Client: I'm interested in a tyrosine that stands out on a helix crowded with lysines and arginines. It belongs to an ABM domain-containing protein from the fungus Venturia, and I have a small designed protein meant to cover that helix.
Target sequence: MSTQSTIHITFELPPKSLPKFYNALKTLQQHVIAEPECVYFNCFELPKQPGKVRIVKIWNQDKKWRKEAQARKSYYEPFMRVVNALETKPKKVEALQPIEGFYFGR
Starting binder sequence: MGKFTVEVKAYYEVDGFVVTHFDVIDEDIEDPEEAKAIYSVVYDKEEKEYSLYSDNRGKVKEIDKNSEVFKYFVKLAKEVAAEEARR

Backbone model:
């Protein structure tokens, strides 16, 4: 795939708020995976770091598409409202560029 | 004289973009649903670049960065961001 965007988002939340965060995330996930451009979605905890959670999303589209897509989407706002109320530190967003020749998926 | 009402609909950050949605209502159009368009300012935090999009009943267009409309909405989005930072 010559065009792909990989996004890592790490959240820092109170551990007792994780159930509320995961409930909101399940709703967001259903919207994201319904997009034909989404080729991967997963959520990870960071071992031995209570309250740190990472989402990984991969789109088969570039950054220009991702910017324009925000104008068509309203489903992020309710999720981000929950995150803003719960996070103890600002989320960290990393846009990653794949290095040609290393991809493998089964 | 054509008049427009501009209201902030939403402001949030997603995937490294700061997104501001505006409801824009054309006061000269009687049908409220036809009178309304959505303008979205997207700020790319990495590239430090603004983009503006309009959505008229599902038809999304990117607005020319040299236009007065672009300058107007980018200025408004900066004001929204400054106001949110003081909270």
């Amino acid at each position: 795939m010559s065009t792909q965007s990989t996004i890592h988002i790490t959240f820092e939340l109170p551990p007792k708020s994780l159930p509320k965060f995961y409930n909101a995330l399940k709703t967001l996930q259903q919207h994201v995976i319904a997009e034909p451009e989404c080729v991967y979605f997963n959520c990870f905890e960071l071992p031995k770091q209570p309250g740190k959670v990472r989402i990984v999303k991969i789109w088969n589209q570039d950054k220009k598409w991702r910017k324009e897509a925000q104008a068509r989407k309203s489903y992020y706002e309710p999720f981000m409202r929950v995150v803003n109320a719960l996070e103890t530190k600002p989320k960290k967003v990393e846009a990653l560029q794949p290095i040609e020749g290393f991809y493998f998926g089964r | 004289m054509g008049k427009f009402t501009v209201e902030v609909k939403a402001y949030y950050e997603v995937d490294g973009f700061v997104v501001t949605h505006f409801d824009v209502i054309d006061e000269d159009i009687e049908d409220p649903e036809e009178a309304k368009a959505i303008y979205s300012v997207v700020y790319d935090k990495e590239e430090k670049e603004y983009s503006l999009y309009s959505d008229n009943r599902g038809k999304v267009k990117e607005i020319d960065k040299n236009s007065e409309v672009f300058k107007y909405f980018v200025k408004l989005a900066k004001e929204v961001a400054a106001e949110e930072a003081r909270r």

Consultant: That tyrosine is the target's Tyr76. Along the same helical face run the target's Lys63, Arg66, Lys67, Gln70 and Ala71, with Glu77 and Met80 beyond. The binder lays a sheet of strands across them, and its acidic loop residues face Lys63. Everything said here about structure or binding comes from computation; none of it has been measured.

Client: Then I'll propose swaps, each design built on the best so far, which we'll call the reference. First, three together: Val19→His on strand 2, Glu47→Trp in a loop and Glu49→Gln on strand 4.

Consultant: This design is a poorer predicted binder, so the starting design remains the reference. Val19 rests on the target's Gln70, whereas His19 leans on Ala71 instead. Glu47 forms a salt bridge with the target's Lys63; Trp47 still lies against that lysine but has no charge to pair with it, which may be part of the loss. Residue 49 has no lasting contact either way. The three swaps can't be separated.

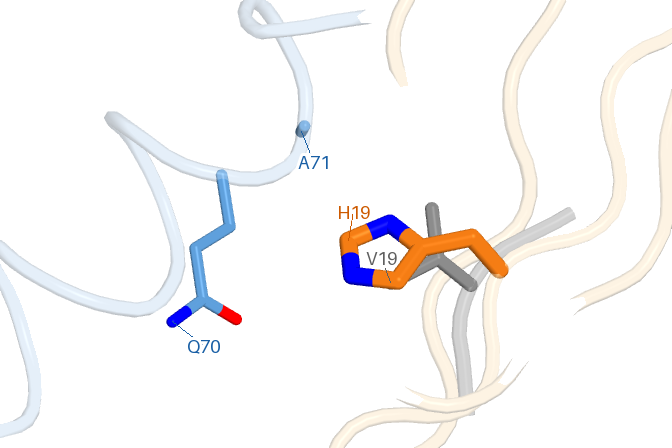
Close-up of Val19→His, with the old side chain in gray, the new one in orange and the target's Gln70 and Ala71 in blue. These views use one predicted model apiece and draw its polar contacts as dashes; the text follows the consensus of the predictions, so the two can differ.

Client: Next, a single swap on strand 1: Val8→Ser.

Consultant: It is predicted to improve binding, and Ser8 joins the reference. The contacts don't say why: neither the valine nor the serine has a lasting contact with the target. Serine is smaller and more polar, but how that helps remains open.

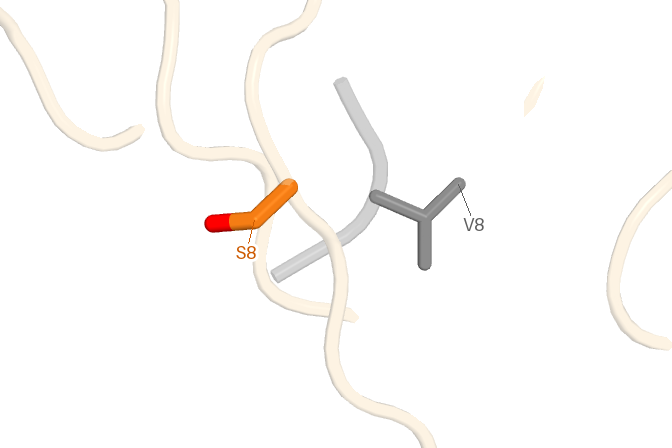
Close-up of Val8→Ser, with the old binder laid onto the new pose and no target residue close enough to be drawn.

Client: Now Ala10→Asp on strand 1, with Ser51→Val and Tyr53→Ser, both on strand 4.

Consultant: The modelled interface deteriorates, and the reference stands. Tyr53 lies against the target's Lys67, Glu68 and Ala71, while Ser53 merely grazes Arg72. Val51 gains a contact with Lys67, and residue 10 only brushes Glu77 before and after. The likeliest weakness is the loss of the broad tyrosine ring, though this design doesn't isolate it.

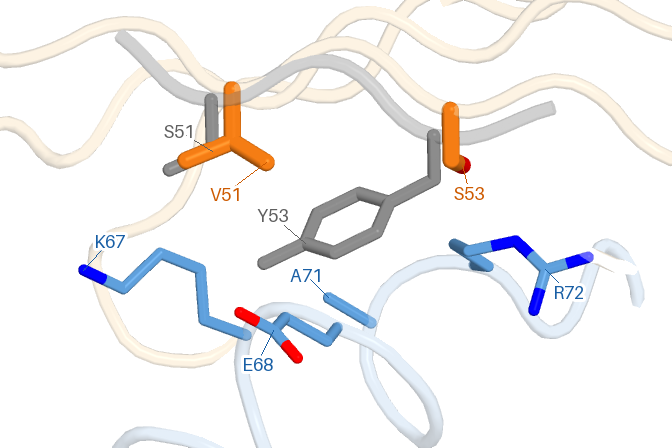
Close-up of Tyr53→Ser and Ser51→Val, with the target's Lys67, Glu68, Ala71 and Arg72.

Client: What about Ile38→Phe on strand 3 with Asp55→Asn on strand 4?

Consultant: This pair ranks higher, and both swaps are carried forward. Asp55 has only a glancing contact with the target's Ala71; the side chain of Asn55 hydrogen-bonds to that residue's backbone. Phe38, like Ile38, has no lasting contact with the target. The new hydrogen bond is a plausible contributor, but the pair was tried only together.

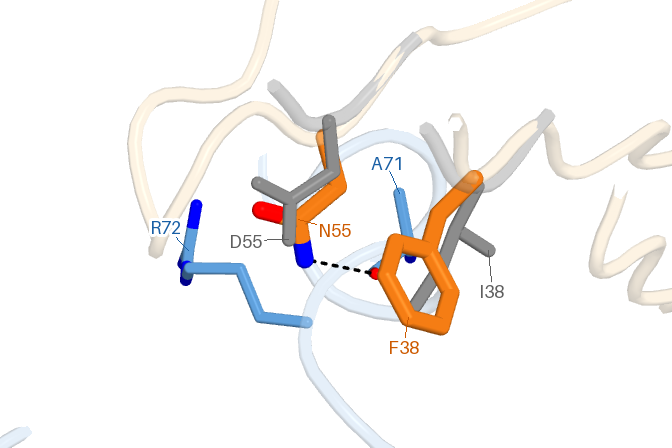
Close-up of Asp55→Asn and Ile38→Phe, with the target's Ala71 and Arg72.

Client: Back to strand 1, facing Tyr76: Tyr12→Lys and Val14→Met.

Consultant: Together they are predicted to diminish binding greatly, so neither is kept. In the reference, Tyr12 lies against the target's Tyr76, Glu77 and Met80, and its side chain hydrogen-bonds to the backbone of Lys73. Lys12 only skims Lys73, Ser74 and Glu77. Met14 keeps Tyr76 and trades Met80 for Gln70. A lysine has no aromatic ring to replace the tyrosine's, which probably hurts.

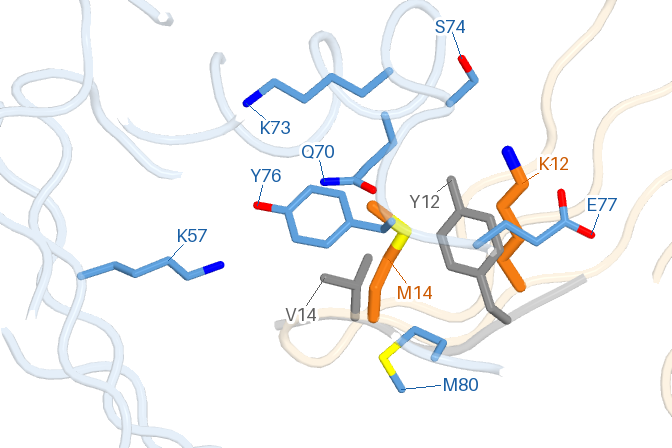
Close-up of Tyr12→Lys and Val14→Met, with the target's Lys57, Gln70, Lys73, Ser74, Tyr76, Glu77 and Met80.

Client: With so much positive charge on the target, how about acids: Val14→Asp on strand 1 and Phe17→Glu on strand 2?

Consultant: A much poorer predicted binder, and the reference is unchanged. The acids do find partners: Asp14 forms salt bridges with the target's Lys57 and Lys73, and Glu17 with Arg66. But Phe17 had lain across Lys63, Arg66, Lys67 and Gln70, and Glu17 rests only on Lys67, with a hydrogen bond to Gln70. The added charge apparently doesn't repay the lost nonpolar surface.

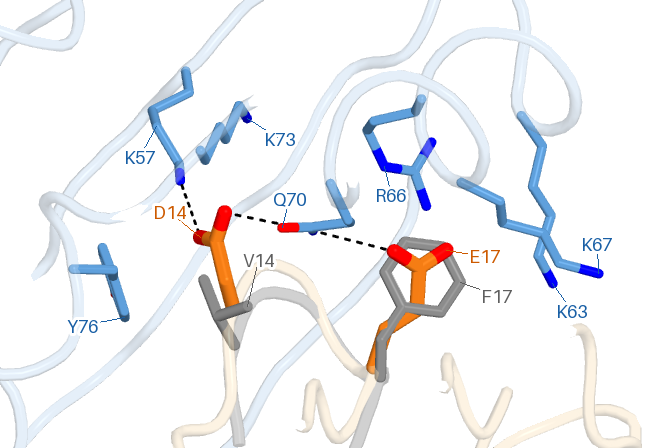
Close-up of Phe17→Glu and Val14→Asp, with the target's Lys57, Lys63, Arg66, Lys67, Gln70, Lys73 and Tyr76.

Client: One swap alone on strand 4: Tyr53→Gln.

Consultant: It is predicted to impair binding severely, and Tyr53 stays. The tyrosine's firm contacts with the target's Lys67, Glu68 and Ala71 become glancing ones. Hydrogen bonds from the binder's His21 and Asn55 disappear too, as does Val60's contact with Ala71. Since nothing else changed, the drop belongs to this swap; glutamine probably offers too little surface to replace an aromatic ring.

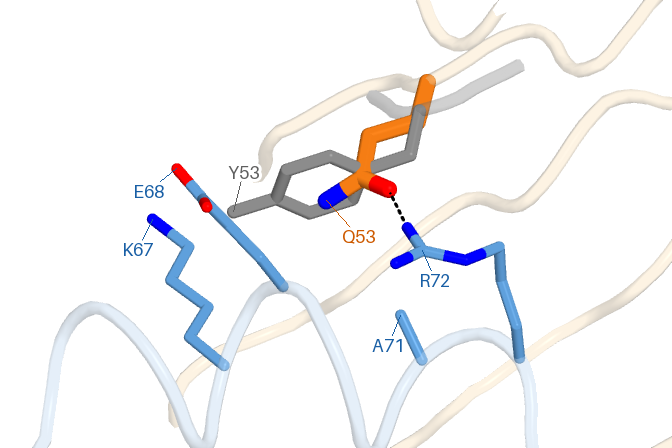
Close-up of Tyr53→Gln, with the target's Lys67, Glu68, Ala71 and Arg72.

Client: Three more: Phe17→Leu on strand 2, Ser40→Asn on strand 3 and Glu47→Lys in the loop.

Consultant: The modelled interface deteriorates badly, and none of the three is adopted. The whole binder settles differently on the target. Leu17 keeps Lys67 and Gln70 and adds Ala71, but loses Lys63 and Arg66. Asn40 gives up Ser40's contact with Ala71. Lys47 loses the salt bridge to the target's Lys63, and placing like charge near that lysine is a probable handicap. How the blame divides is unknown.

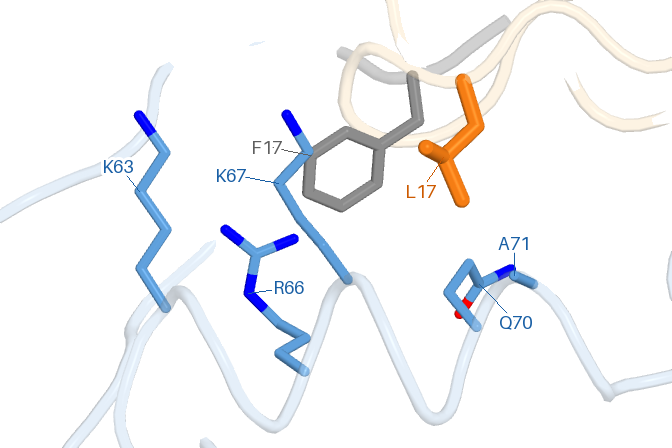
Close-up of Phe17→Leu, with the target's Lys63, Arg66, Lys67, Gln70 and Ala71.

Client: Tyr12→Ser on strand 1, again with Glu47→Lys in the loop?

Consultant: This design ranks far lower, leaving the reference in place. Ser12 still touches the target's Tyr76 but loses Glu77, Met80 and the hydrogen bond to the Lys73 backbone. Lys47 has no lasting contact where Glu47 had paired with Lys63. A new salt bridge between the binder's Glu13 and the target's Lys91 doesn't rescue it. Serine's small size is a likely part of the problem.

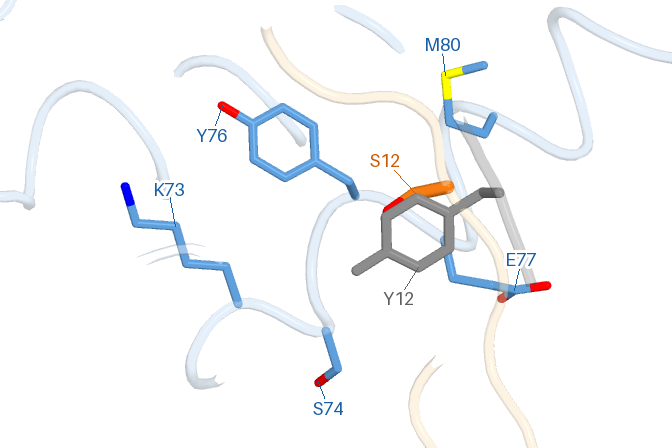
Close-up of Tyr12→Ser, with the target's Lys73, Ser74, Tyr76, Glu77 and Met80.

Client: Then Tyr12→Thr and Val14→Met on strand 1, plus Glu46→Lys in the loop.

Consultant: Predicted binding falls sharply, and all three are dropped. Thr12 just grazes the target's Glu77 and Met80. Met14 holds on to Tyr76 but not Met80. Lys46 loses the salt bridge that Glu46 makes with Lys63. Threonine, like serine, is probably too small to cover what the tyrosine covers, though the other swaps may share the cost.

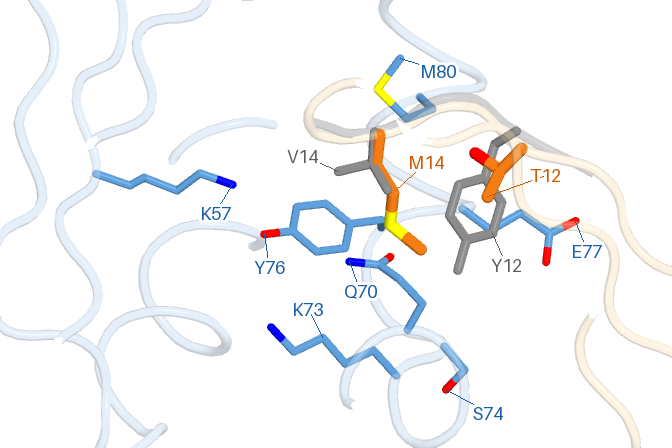
Close-up of Val14→Met and Tyr12→Thr, with the target's Lys57, Gln70, Lys73, Ser74, Tyr76, Glu77 and Met80.

Client: On strand 2, Phe17→Gln and His21→Gln?

Consultant: The pair is predicted to diminish binding by a wide margin, and the reference holds. Gln21 does well by its contacts, hydrogen-bonding to the backbones of the target's Gln70 and Lys73, where His21 reaches only Lys73. Gln17, however, merely brushes the residues that Phe17 lies against. The likelier culprit is the loss of a nonpolar ring at 17, although the swaps came together.

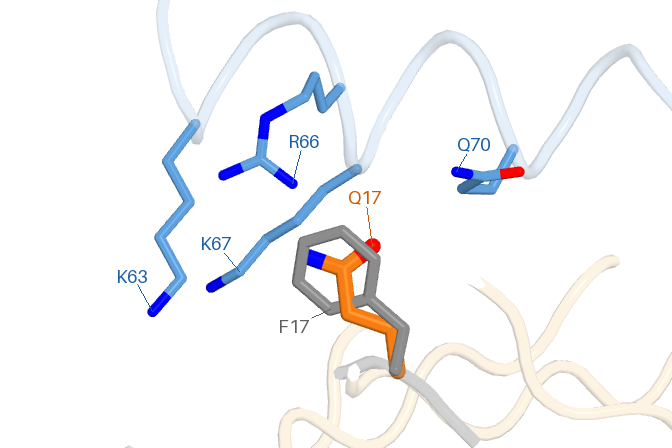
Close-up of Phe17→Gln, with the target's Lys63, Arg66, Lys67 and Gln70.

Client: Suppose Tyr12→Met on strand 1 comes with Phe17→Arg on strand 2 and Glu47→Asp in the loop.

Consultant: A far poorer predicted binder, and nothing carries over. The model can't place this design reliably on the target, so there are no new contacts to interpret. What is given up is clear: the rings of Tyr12 and Phe17. Arginine also brings positive charge towards the target's Lys63, Arg66 and Lys67, an unpromising match.

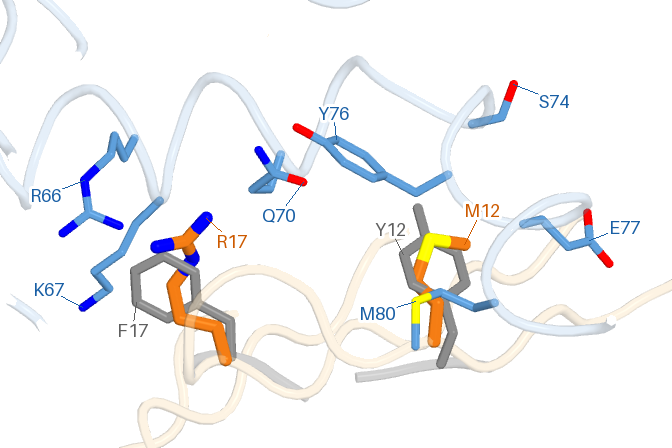
Close-up of Phe17→Arg and Tyr12→Met, with the target's Arg66, Lys67, Gln70, Ser74, Tyr76, Glu77 and Met80.

Client: And greasier choices: Tyr12→Leu and Glu13→Phe on strand 1, with Phe17→Met on strand 2?

Consultant: The modelled interface is much the worse for it, and the reference is kept. Leu12 still rests on the target's Glu77 and Met80 but loses Tyr76 and the hydrogen bond to Lys73. Phe13 gains Lys91 and Val93. Met17 keeps most of Phe17's contacts, losing Lys63. Greasiness alone seems not to replace an aromatic ring with a polar group at position 12.

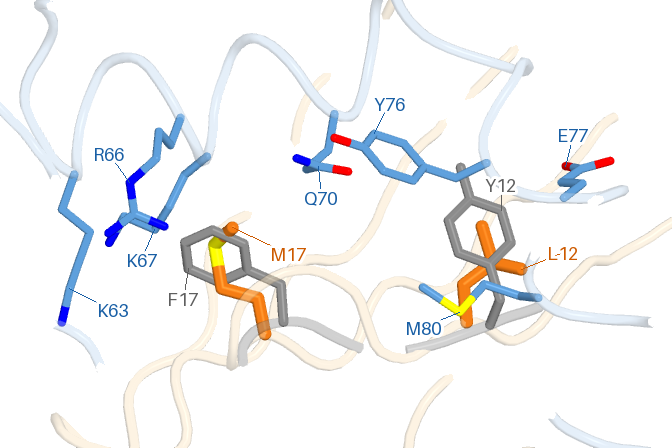
Close-up of Phe17→Met and Tyr12→Leu, with the target's Lys63, Arg66, Lys67, Gln70, Tyr76, Glu77 and Met80.

Client: Next, Tyr12→Gln on strand 1, Tyr39→Trp on strand 3, and Asn55→Asp on strand 4, which restores the original residue.

Consultant: It ranks lower, so these swaps are set aside. Gln12 hydrogen-bonds to the backbones of the target's Lys73, Tyr76 and Glu77 and lies against Ser74, Tyr76 and Glu77, but loses Met80. Asp55 exchanges the hydrogen bond at Ala71 for a salt bridge with Arg72. Residue 39 has no lasting contact before or after. With so many contacts gained, the list doesn't clearly explain the loss.

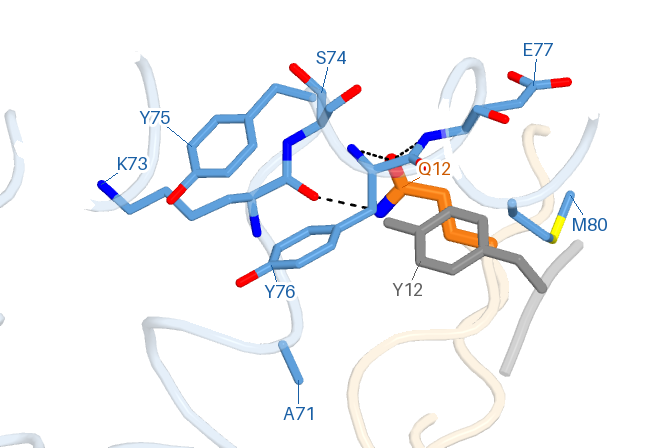
Close-up of Tyr12→Gln, with the target's Ala71, Lys73, Ser74, Tyr75, Tyr76, Glu77 and Met80.

Client: Try Tyr12→Arg on strand 1, Phe17→Pro on strand 2 and Glu46→Lys in the loop.

Consultant: Binding is predicted to be impaired heavily, and the reference doesn't change. Again the model finds no dependable placement, so the new contacts can't be read. Both aromatic rings go, and two positive charges arrive at a strongly positive site, which probably works against it.

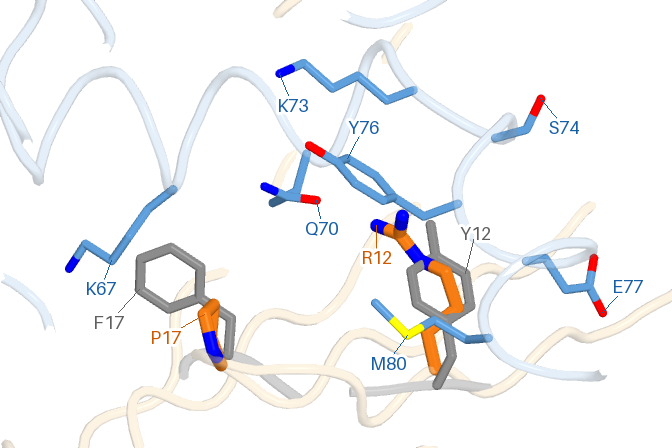
Close-up of Tyr12→Arg and Phe17→Pro, with the variant laid onto the earlier design's pose and the target's Lys67, Gln70, Lys73, Ser74, Tyr76, Glu77 and Met80.

Client: Now Tyr12→Asn on strand 1, Val19→Glu on strand 2 and Asp44→Glu on strand 3.

Consultant: This one drops far down the ranking, and none of it is retained. Glu44 pairs with the target's Lys67 as well as Lys63, and Glu19 adds a hydrogen bond to Gln70. Asn12, though, only skims Glu77 and Met80, and the salt bridge from Glu46 to Lys63 is lost. The small, ringless asparagine is the probable weak point, without proof.

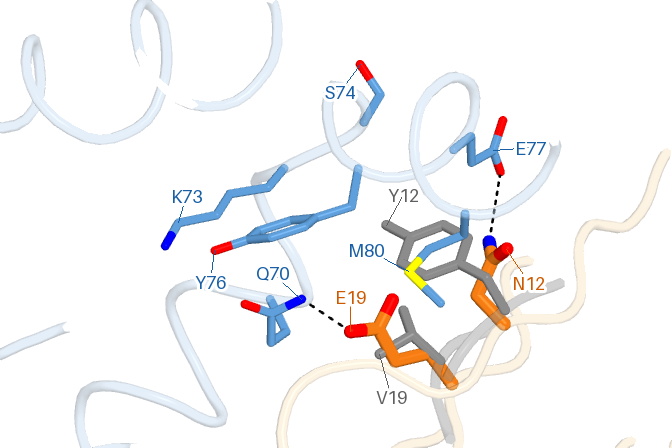
Close-up of Tyr12→Asn and Val19→Glu, with the target's Gln70, Lys73, Ser74, Tyr76, Glu77 and Met80.

Client: A gentler one, alone on strand 2: Phe17→Tyr.

Consultant: Even so, it is a poorer predicted binder, and Phe17 remains. Tyr17 still lies against the target's Lys67 and Gln70 but loses Lys63 and Arg66. As the only swap, it carries the whole loss. The ring is still there, so the added polar hydroxyl is the likely drawback.

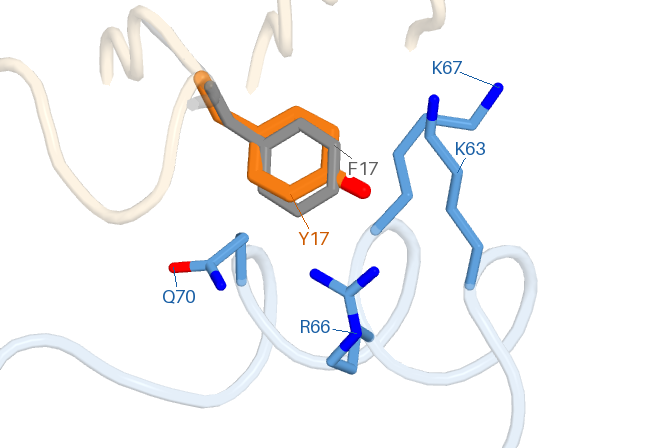
Close-up of Phe17→Tyr, with the target's Lys63, Arg66, Lys67 and Gln70.

Client: Last set: Gly16→Glu and Asp28→Glu, both in loops, and Ala81→Ser on the helix.

Consultant: The design is predicted to boost binding, and all three swaps enter the reference. Gly16 only grazes the target's Val93; Glu16 forms salt bridges with Lys63 and Arg66. The binder's Asp15 also pairs with Arg66, and its Glu13 with Lys91. Tyr12 gives up Met80 and Phe17 gives up Gln70. Residues 28 and 81 have no lasting contact, so opposite charge at 16 is the likeliest help, though not isolated.

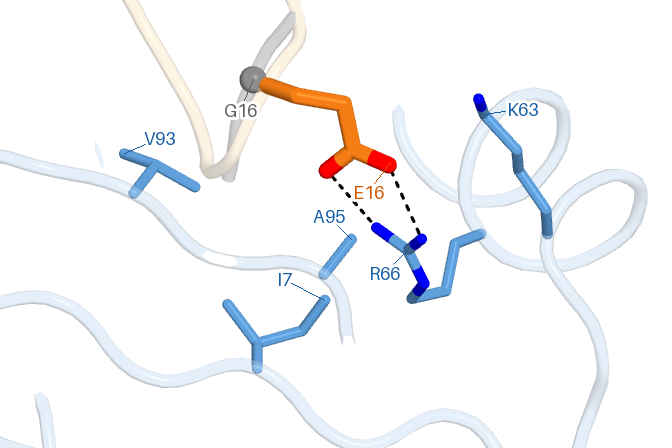
Close-up of Gly16→Glu, with the target's Ile7, Lys63, Arg66, Val93 and Ala95.

Client: So which design ends up on top?

Consultant: This last one, which carries Ser8, Glu16, Glu28, Phe38, Asn55 and Ser81. It ranks far above the starting design in the predictions.
Final binder sequence: MGKFTVESKAYYEVDEFVVTHFDVIDEEIEDPEEAKAFYSVVYDKEEKEYSLYSNNRGKVKEIDKNSEVFKYFVKLAKEVSAEEARR

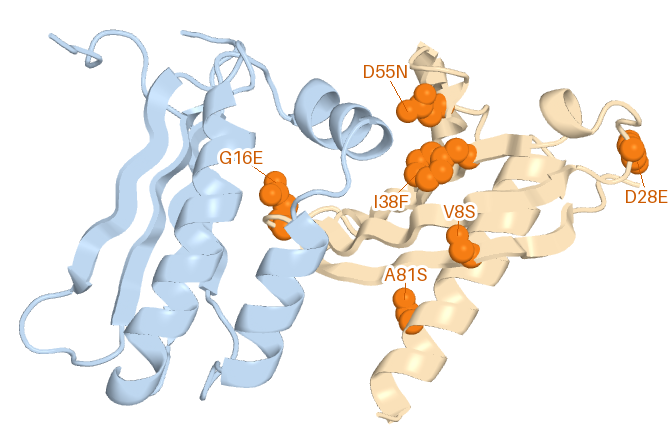
The whole final complex, with the target in pale blue, the binder in pale orange and the side chains that differ from the start as orange spheres.

Client: What, then, does this target want from a binder?

Consultant: The predictions favor aromatic side chains at three binder positions. Tyr53 covers the target's Lys67, Glu68 and Ala71, and changing it alone to glutamine costs a great deal. Phe17 should stay nonpolar as well as aromatic, since even tyrosine alone ranks lower. Tyr12 combines a ring against Tyr76 with a hydrogen bond to Lys73; every replacement sits in a losing design, though always beside other swaps.

Around those rings, they favor acids facing the target's Lys63 and Arg66: Asp15, Glu16, Asp44, Glu46 and Glu47. Acids belong beside the aromatics, not in their place, as the design with Glu17 suggests. Asn55, hydrogen-bonding to Ala71, and the modest Val14 and Val19 also look worth keeping, on less certain evidence.

What to avoid is small or polar side chains where the rings sit, and lysine or arginine facing the target's positive patch. And leave room for surprise: Ser8 helps in the predictions without touching the target at all.